The target is a DUF4276 domain-containing protein, possibly just one domain of it.

Target sequence: MKGSVILIIVEGISDEETLVPWINRTINKLKKRVTPIVIHGDMLTRYKKYSKEFEITSSNVTKELQKVVNSFLKKPSNVIKWADIIKIYYVTDTDNCFKIEKENLINKRKCLNKLFKLKKIGKSKDSRQQPFEVIFFGNNLEHVLYGIENKLSDKEKTKLSTEFAIDVSNGEKDFKSSFSQSEIKTWNIYEESYKEIQNYKGRATNITALIEEIENGFKFL

Starting nanobody, numbered sequentially: EVQLVESGGGLVQPGGSLRLSCAASGSTDIPKIMAWYRQAPGKGRELVAGILISGSTNYADSVKGRFTISRDNAKNTLYLQMNSLRPEDTAVYYCAFLFGVIRGSLEFDYWGQGTLVTVSS

Modelled complex:
């Protein structure tokens, strides 16, 4: 049986607001027979309750990712099964984790390196495996889109993502060209993206992998 | 503006059959998910069956083997064939269509007004 669900796991509302309008419009315009789903899963910076130990490390990050997907699938009234999923994306900021030697960023680096190489993930070790990729923004979404280097509050991030979504919807901005500005390093090959981001010090994203899949992938559905 | 209209409900004896239909108007898009939900008096709305754009179907355990969901994309119509009906199937049945992107939890874009199914001797 051939599935039709593209599952996109984002860390926050600003990622969702940036991605969803374009994904929805593009899938509808191209008459794609896929069902995009965006869920939240902020996994990489949590600490254990009342502890300085990280809740998620490279040793359990895959299991925690499986829990995020399974939690979504177990919700009452949900019509979606694991077998319906054909691709899983995890969308995350790098937060300079490949450069800065702080404990939480070293942990994030190790988790991302594990996830970059994962390539497939299943409901469990013995289940059918689905393709998996990490989509990153280095250092973060706002840095990629606007060159902003200072830390932004959640309110400021939401304001920017809302304005971006409006500008894309009304034609003031083009989604694809916003991520392919000359100042932004991009990749057409997923494996090159995660190898090169390790040492790159500028605005960078491999979102082009997601864009290409949405526009030109899933042709046999 | 999309409107969903259910039909086919009614009174039926235990063991009987009904076929529900849900016709959509006002959209040229193909829905990504279509589903039937039901709500018995004093209870919450529960999933009965869903069908994805791929043709994949999912059923509540309580109706498996007895109910069949299907769709006709050319007519933008959703069907539910209900066989071997039981008194506990008595409920208002709602169809629901999703055209957009699912965000967090499954929330359908459009709902029908409901059609009553009563299974009673």
């Amino acid at each position: 049986m051939k599935g039709s669900v593209i599952l996109i796991i984002v860390e926050g509302i600003s990622d969702e607001e940036t991605l969803v309008p374009w994904i929805n419009r593009t899938i509808n315009k191209l008459k794609k027979r896929v069902t995009p789903i965006v869920i939240h899963g902020d996994m990489l910076t949590r600490y254990k309750k009342y502890s300085k130990e990280f809740e998620i490390t490279s040793s359990n990050v895959t299991k925690e990712l499986q829990k995020v997907v399974n939690s979504f699938l177990k919700k009452p009234s949900n019509v979606i099964k694991w077998a319906d999923i054909i691709k899983i994306y995890y969308v995350t900021d790098t937060d300079n984790c490949f450069k800065i030697e702080k404990e939480n960023l070293i942990n994030k680096r190790k988790c991302l390196n594990k996830l970059f190489k994962l390539k497939k993930i299943g409901k469990s070790k013995d289940s059918r495996q689905q393709p998996f990729e990490v989509i990153f923004f280095g250092n973060n979404l706002e840095h990629v889109l606007y060159g902003i280097e200072n830390k932004l509050s959640d309110k400021e991030k939401t304001k920017l993502s809302t304005e971006f979504a409006i500008d894309v919807s009304n034609g003031e901005k083009d989604f694809k060209s916003s991520f392919s500005q000359s100042e932004i390093k991009t990749w057409n090959i997923y494996e090159e993206s995660y190898k090169e981001i390790q040492n790159y010090k500028g605005r960078a994203t491999n979102i082009t992998a997601l864009i290409e899949e949405i526009e030109n992938g899933f042709k046999f559905l | 503006e999309v409107q969903l209209v259910e039909s086919g409900g009614g009174l039926v004896q235990p063991g009987g059959s009904l076929r529900l239909s849900c016709a959509a108007s006002g959209s040229t898009d193909i829905p990504k998910i279509m589903a039937w939900y039901r709500q018995a008096p004093g209870k919450g709305r529960e999933l009965v069956a869903g069908i994805l754009i791929s043709g994949s179907t999912n059923y509540a355990d309580s109706v498996k083997g007895r109910f069949t969901i299907s769709r006709d994309n050319a007519k933008n119509t959703l069907y539910l064939q209900m066989n071997s009906l039981r008194p506990e199937d008595t409920a208002v049945y709602y169809c629901a269509f999703l055209f957009g992107v699912i965000r967090g939890s499954l929330e359908f874009d459009y709902w029908g007004q409901g059609t009553l199914v009563t299974v009673s001797s």

All structures here are computed, and every statement about binding is a prediction rather than a measurement.

## Variant 1

Lys32Leu, in the binder's CDR1, leaves predicted binding unchanged. Lysine hydrogen-bonds to target Asn28 and packs against Thr35. Leucine keeps Thr35 and adds target Ile27 and Lys32, so extra packing may offset the lost bond. The starting design remains the reference.

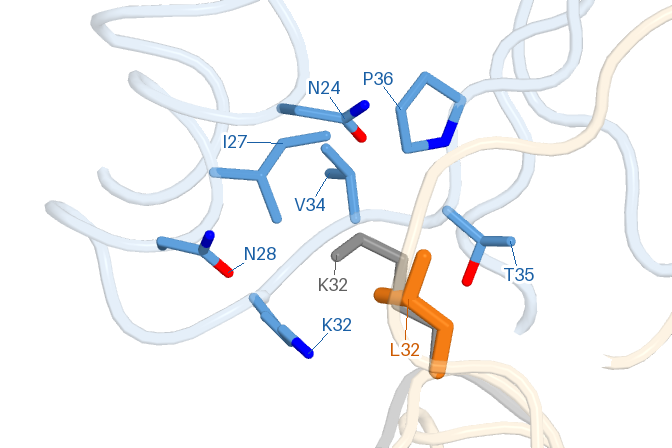
Lys32Leu near target Ile27, Asn28 and Thr35, with the old side chain gray, the new one orange and target residues blue. Throughout, dashed lines are the polar contacts of just the one model drawn; a bond that most other predictions lack is treated as absent in the text.

## Variant 2

Together, the CDR3 swaps Gly100Arg and Arg103Tyr are predicted to be neutral. Position 100 only grazes target Asn24 either way. Tyr103 still lies against target Glu16 and Val20 but, being uncharged, gives up the Glu16 salt bridge. Neither swap is kept.

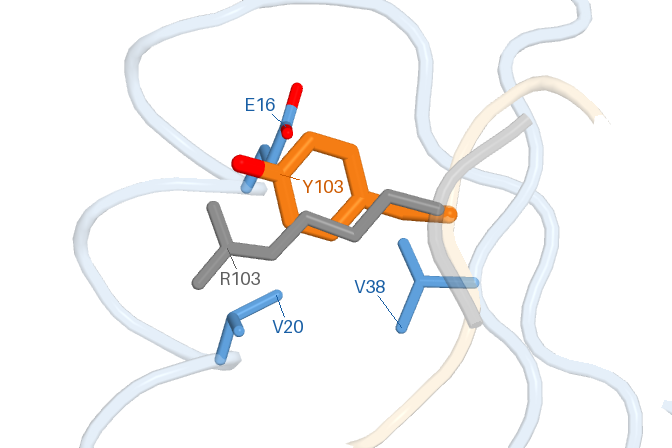
Arg103Tyr beside target Glu16, Val20 and Val38.

## Variant 3

Thr57Met in CDR2 is predicted to be advantageous. Threonine's backbone hydrogen-bonds to target Lys81, whereas methionine makes no lasting target contact, so the contacts do not explain the gain. This becomes the reference.

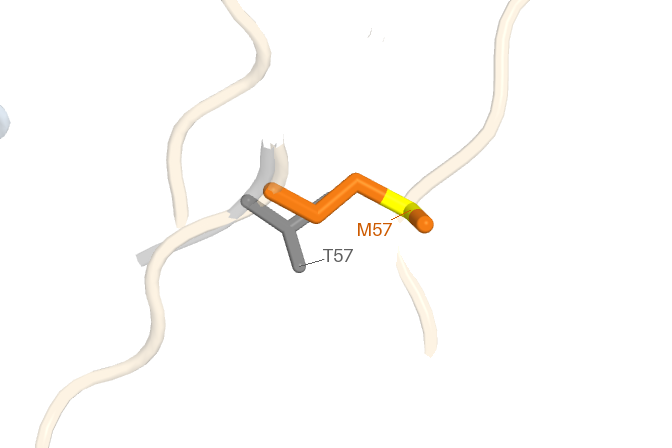
Thr57Met, with no target residue close enough to draw.

## Variant 4

With Ile53Leu in CDR2, predicted binding is reduced. Isoleucine packs against target Arg33 and Val34 and makes a backbone hydrogen bond to Arg33; leucine retains only the Arg33 packing. Isoleucine's branching near the backbone may suit this spot better, and it stays.

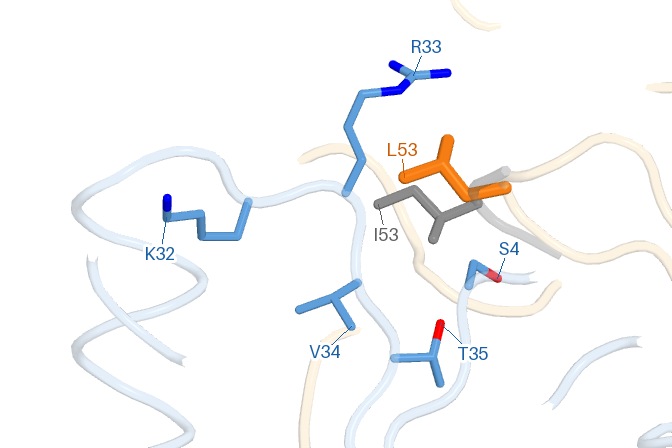
Ile53Leu beside target Arg33 and Val34.

## Variant 5

Ser105Gly in CDR3 is predicted to be tolerated. Serine only brushes target Lys75, and glycine lightly touches Val38, Ile39, Phe72 and Lys75. The hydroxyl seems to contribute little, and the reference stands.

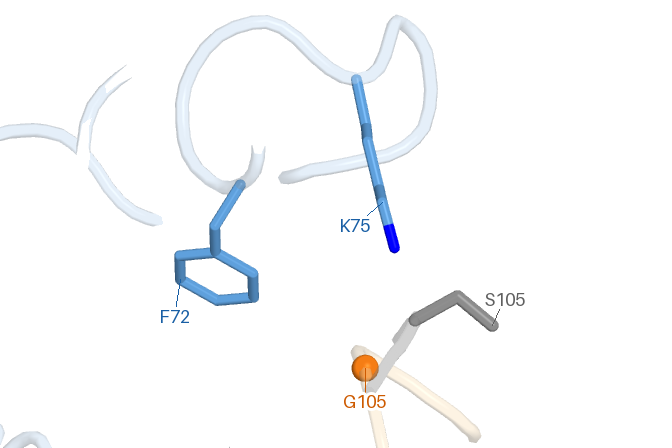
Ser105Gly near target Phe72 and Lys75.

## Variant 6

The CDR3 swap Leu98Asn ranks better. Neither residue holds a steady target contact, but CDR1 shifts: binder Asp29 now meets target Asn28, while binder Lys32 trades Pro36 for Ile27 and gains a backbone hydrogen bond to Thr35. The effect may be indirect, through loop positioning. Asn98 joins Met57 in the reference.

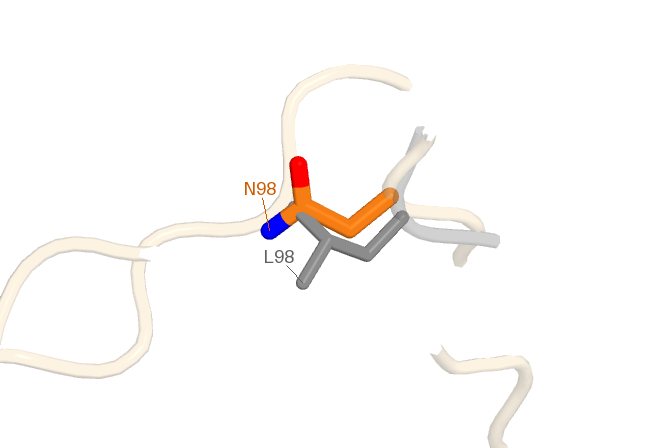
Leu98Asn, with no target residue within drawing range.

## Variant 7

Ile102Arg in CDR3 is predicted to be deleterious. Both residues pair their backbone with that of target Pro36 and Val38, but binder Ile33 loses target Val79 and Gly104 loses its bond to target Lys75. A long, charged side chain may unsettle this largely hydrophobic patch. The swap is dropped.

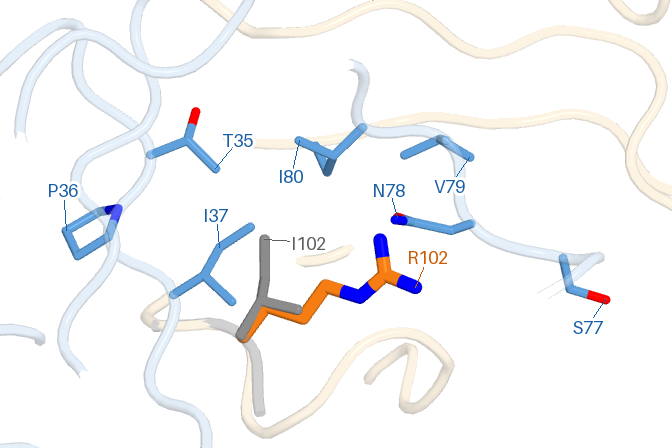
Ile102Arg near target Pro36, Ile37 and Val79.

## Variant 8

Combining Asp29Leu in CDR1 with Asn58Glu in CDR2 reduces predicted binding. Position 29 touches target Asn28 either way. Glu58 gains a salt bridge with target Lys81 but, lacking asparagine's amide donor, loses the hydrogen bond to target Val79's backbone. Binder Lys32 and Phe99 also lose backbone bonds. Neither swap can be blamed individually, and both are discarded.

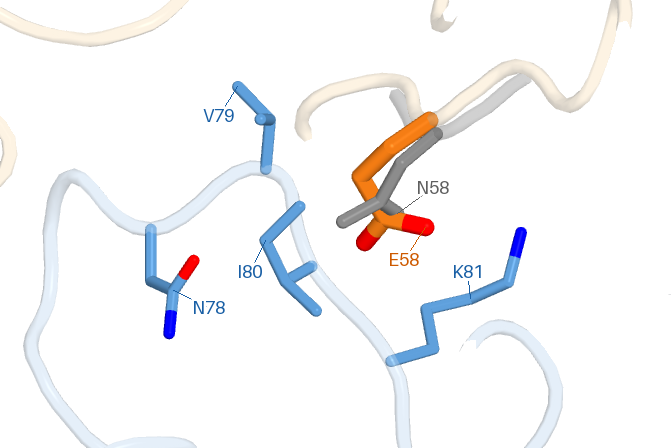
Asn58Glu beside target Val79 and Lys81.

## Variant 9

Gly104Leu in CDR3 is predicted to be damaging. Leucine preserves the backbone pairing with target Val38 and reaches His40, but loses glycine's bond to Lys75. Binder Val101 and Leu106 also lose packing on target Val38 and Phe72, respectively, suggesting that the bulk displaces the loop. Glycine stays.

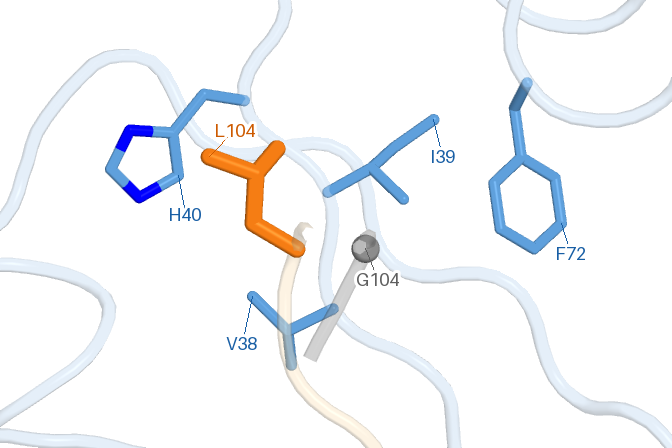
Gly104Leu near target Val38, His40 and Phe72.

## Variant 10

Arg103Trp in CDR3 ranks worse. Tryptophan covers target Glu16 and Val20 but cannot replace arginine's salt bridge to Glu16. That loss may not be the whole cause, since Tyr103 was tolerated alongside Arg100; the larger ring may also fit poorly. Arginine is retained.

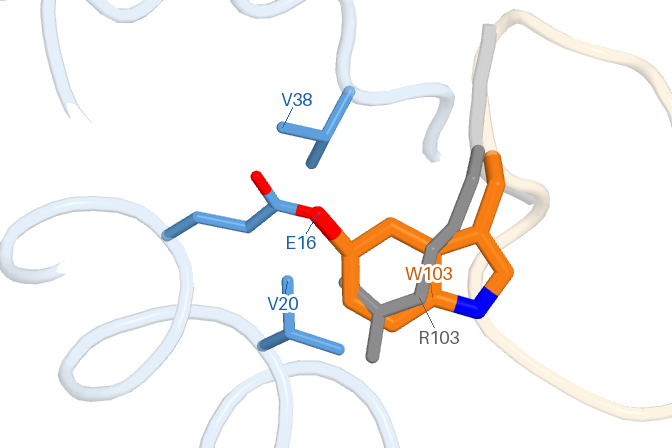
Arg103Trp beside target Glu16 and Val20.

## Variant 11

Predicted binding is reduced when Val101Trp accompanies Gly104Leu in CDR3. Valine nestles among target Val20, Ile23, Asn24, Pro36 and Val38. Tryptophan adds Pro21 and a hydrogen bond to Glu16, but loses Ile23 and the backbone bond to Asn24. Leu104 again loses target Lys75 and was unfavorable alone, so tryptophan's own effect is unclear. The reference stands.

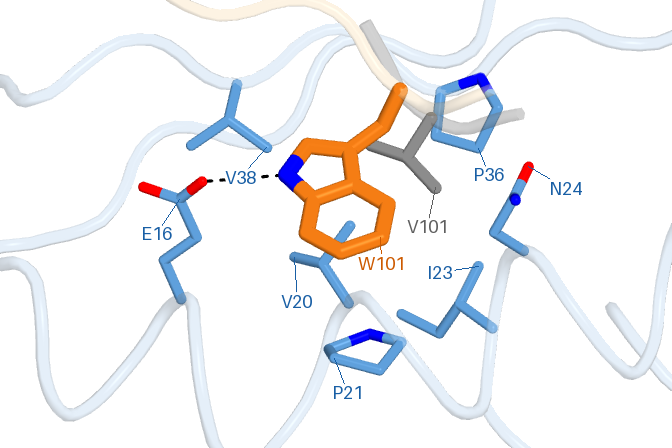
Trp101, from Val101Trp, among target Glu16, Val20, Asn24 and Pro36.

## Variant 12

Ile51Tyr in CDR2 with Ile102Leu in CDR3 is predicted to be beneficial. Ile51 skims target Val79, while tyrosine has no persistent contact. Leu102 keeps the backbone pairing with target Pro36 and Val38 and adds packing on Ile37, which binder Val101 now also touches. Framework Arg45 gains a backbone bond to target Ser77. Closer hydrophobic packing may help, though credit cannot be divided. Both swaps enter the reference.

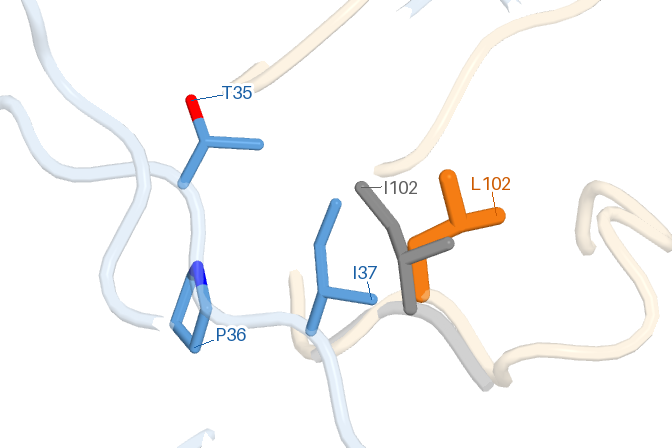
Ile102Leu beside target Thr35, Pro36 and Ile37.

## Variant 13

Ile33Leu in CDR1 plus Ile53Leu in CDR2 ranks worse. Position 33 keeps target Val79 but exchanges Thr35 for Ile80. Leu53 holds its target Arg33 and Val34 contacts this time, yet nearby binder Ser54 and Ser56 lose target Ser4 and Asp84, respectively. Leu53 was unfavorable alone, leaving Leu33's role uncertain. Both isoleucines stay.

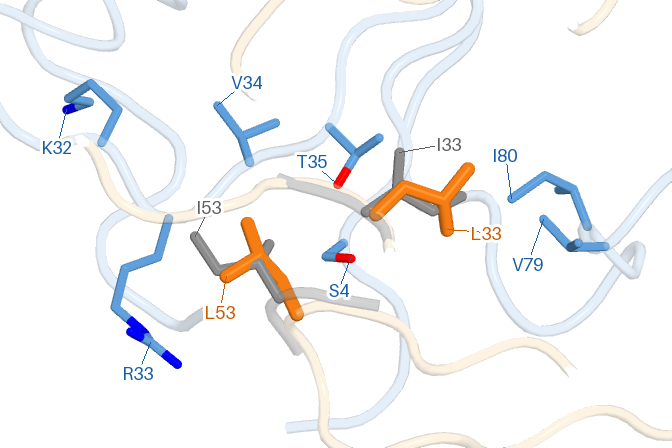
Ile33Leu and Ile53Leu near target Arg33, Val34, Thr35 and Val79.

## Variant 14

The pair Gly50Asp in CDR2 and Leu102Phe in CDR3 is predicted to be damaging. Asp50 presses on target Val79, which glycine hardly touched. Phe102 keeps leucine's contacts and also reaches Val79. A charge against this hydrophobic residue, or crowding around it, could be responsible. Neither swap is carried forward.

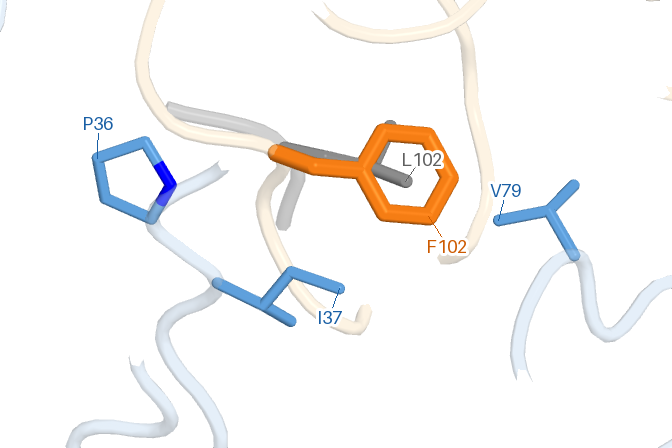
Leu102Phe beside target Pro36, Ile37 and Val79.

## Variant 15

Thr28Asp in CDR1 with Met57Asp in CDR2 leaves predicted binding unchanged. Position 28 has no stable target contact before or after, and Asp57 only just reaches target Lys81. Both sites appear peripheral, and the reference is kept.

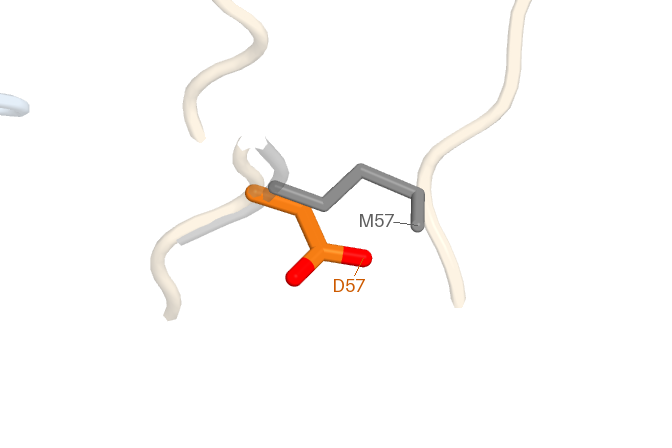
Met57Asp, with no target residue near enough to show.

## The best design

Variant 12 is best overall, carrying Ile51Tyr, Thr57Met, Leu98Asn and Ile102Leu. Its predicted binding is far better than the starting design's, and its interface is modelled with confidence.

Its sequence: EVQLVESGGGLVQPGGSLRLSCAASGSTDIPKIMAWYRQAPGKGRELVAGYLISGSMNYADSVKGRFTISRDNAKNTLYLQMNSLRPEDTAVYYCAFNFGVLRGSLEFDYWGQGTLVTVSS

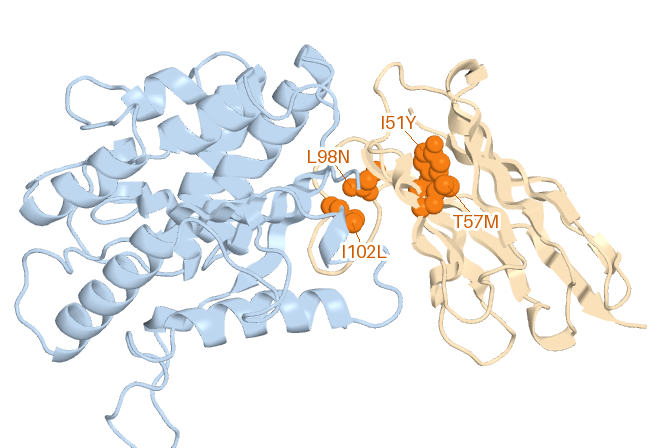
The whole complex, with the target pale blue, the binder pale orange and changed side chains as orange spheres.

## What this target wants

The predictions favor a CDR3 that pairs its backbone with the target strand at Pro36 and Val38. Binder position 102 suits an aliphatic side chain against target Ile37, and 104 suits glycine. Val101 fits between that strand and the target helix bearing Val20 and Ile23. Arg103 complements target Glu16, although its salt bridge is not clearly essential.

Around this core, the models favor keeping binder Ile53 against target Arg33 and Val34, and hydrophobic Ile33 and Leu47 against target Val79. Polar binder residues complete the interface: Tyr37 bonds to target Ser77, Asn58 to Val79, and Ser56 and Asn58 to Asp84. Positions 57 and 98 can improve predicted binding without steady target contact.

The predictions disfavor leucine at 53 or 104, arginine at 102 and tryptophan at 103. Asp50, Glu58 and Phe102 also warrant caution, though each appears only in an unfavorable pair.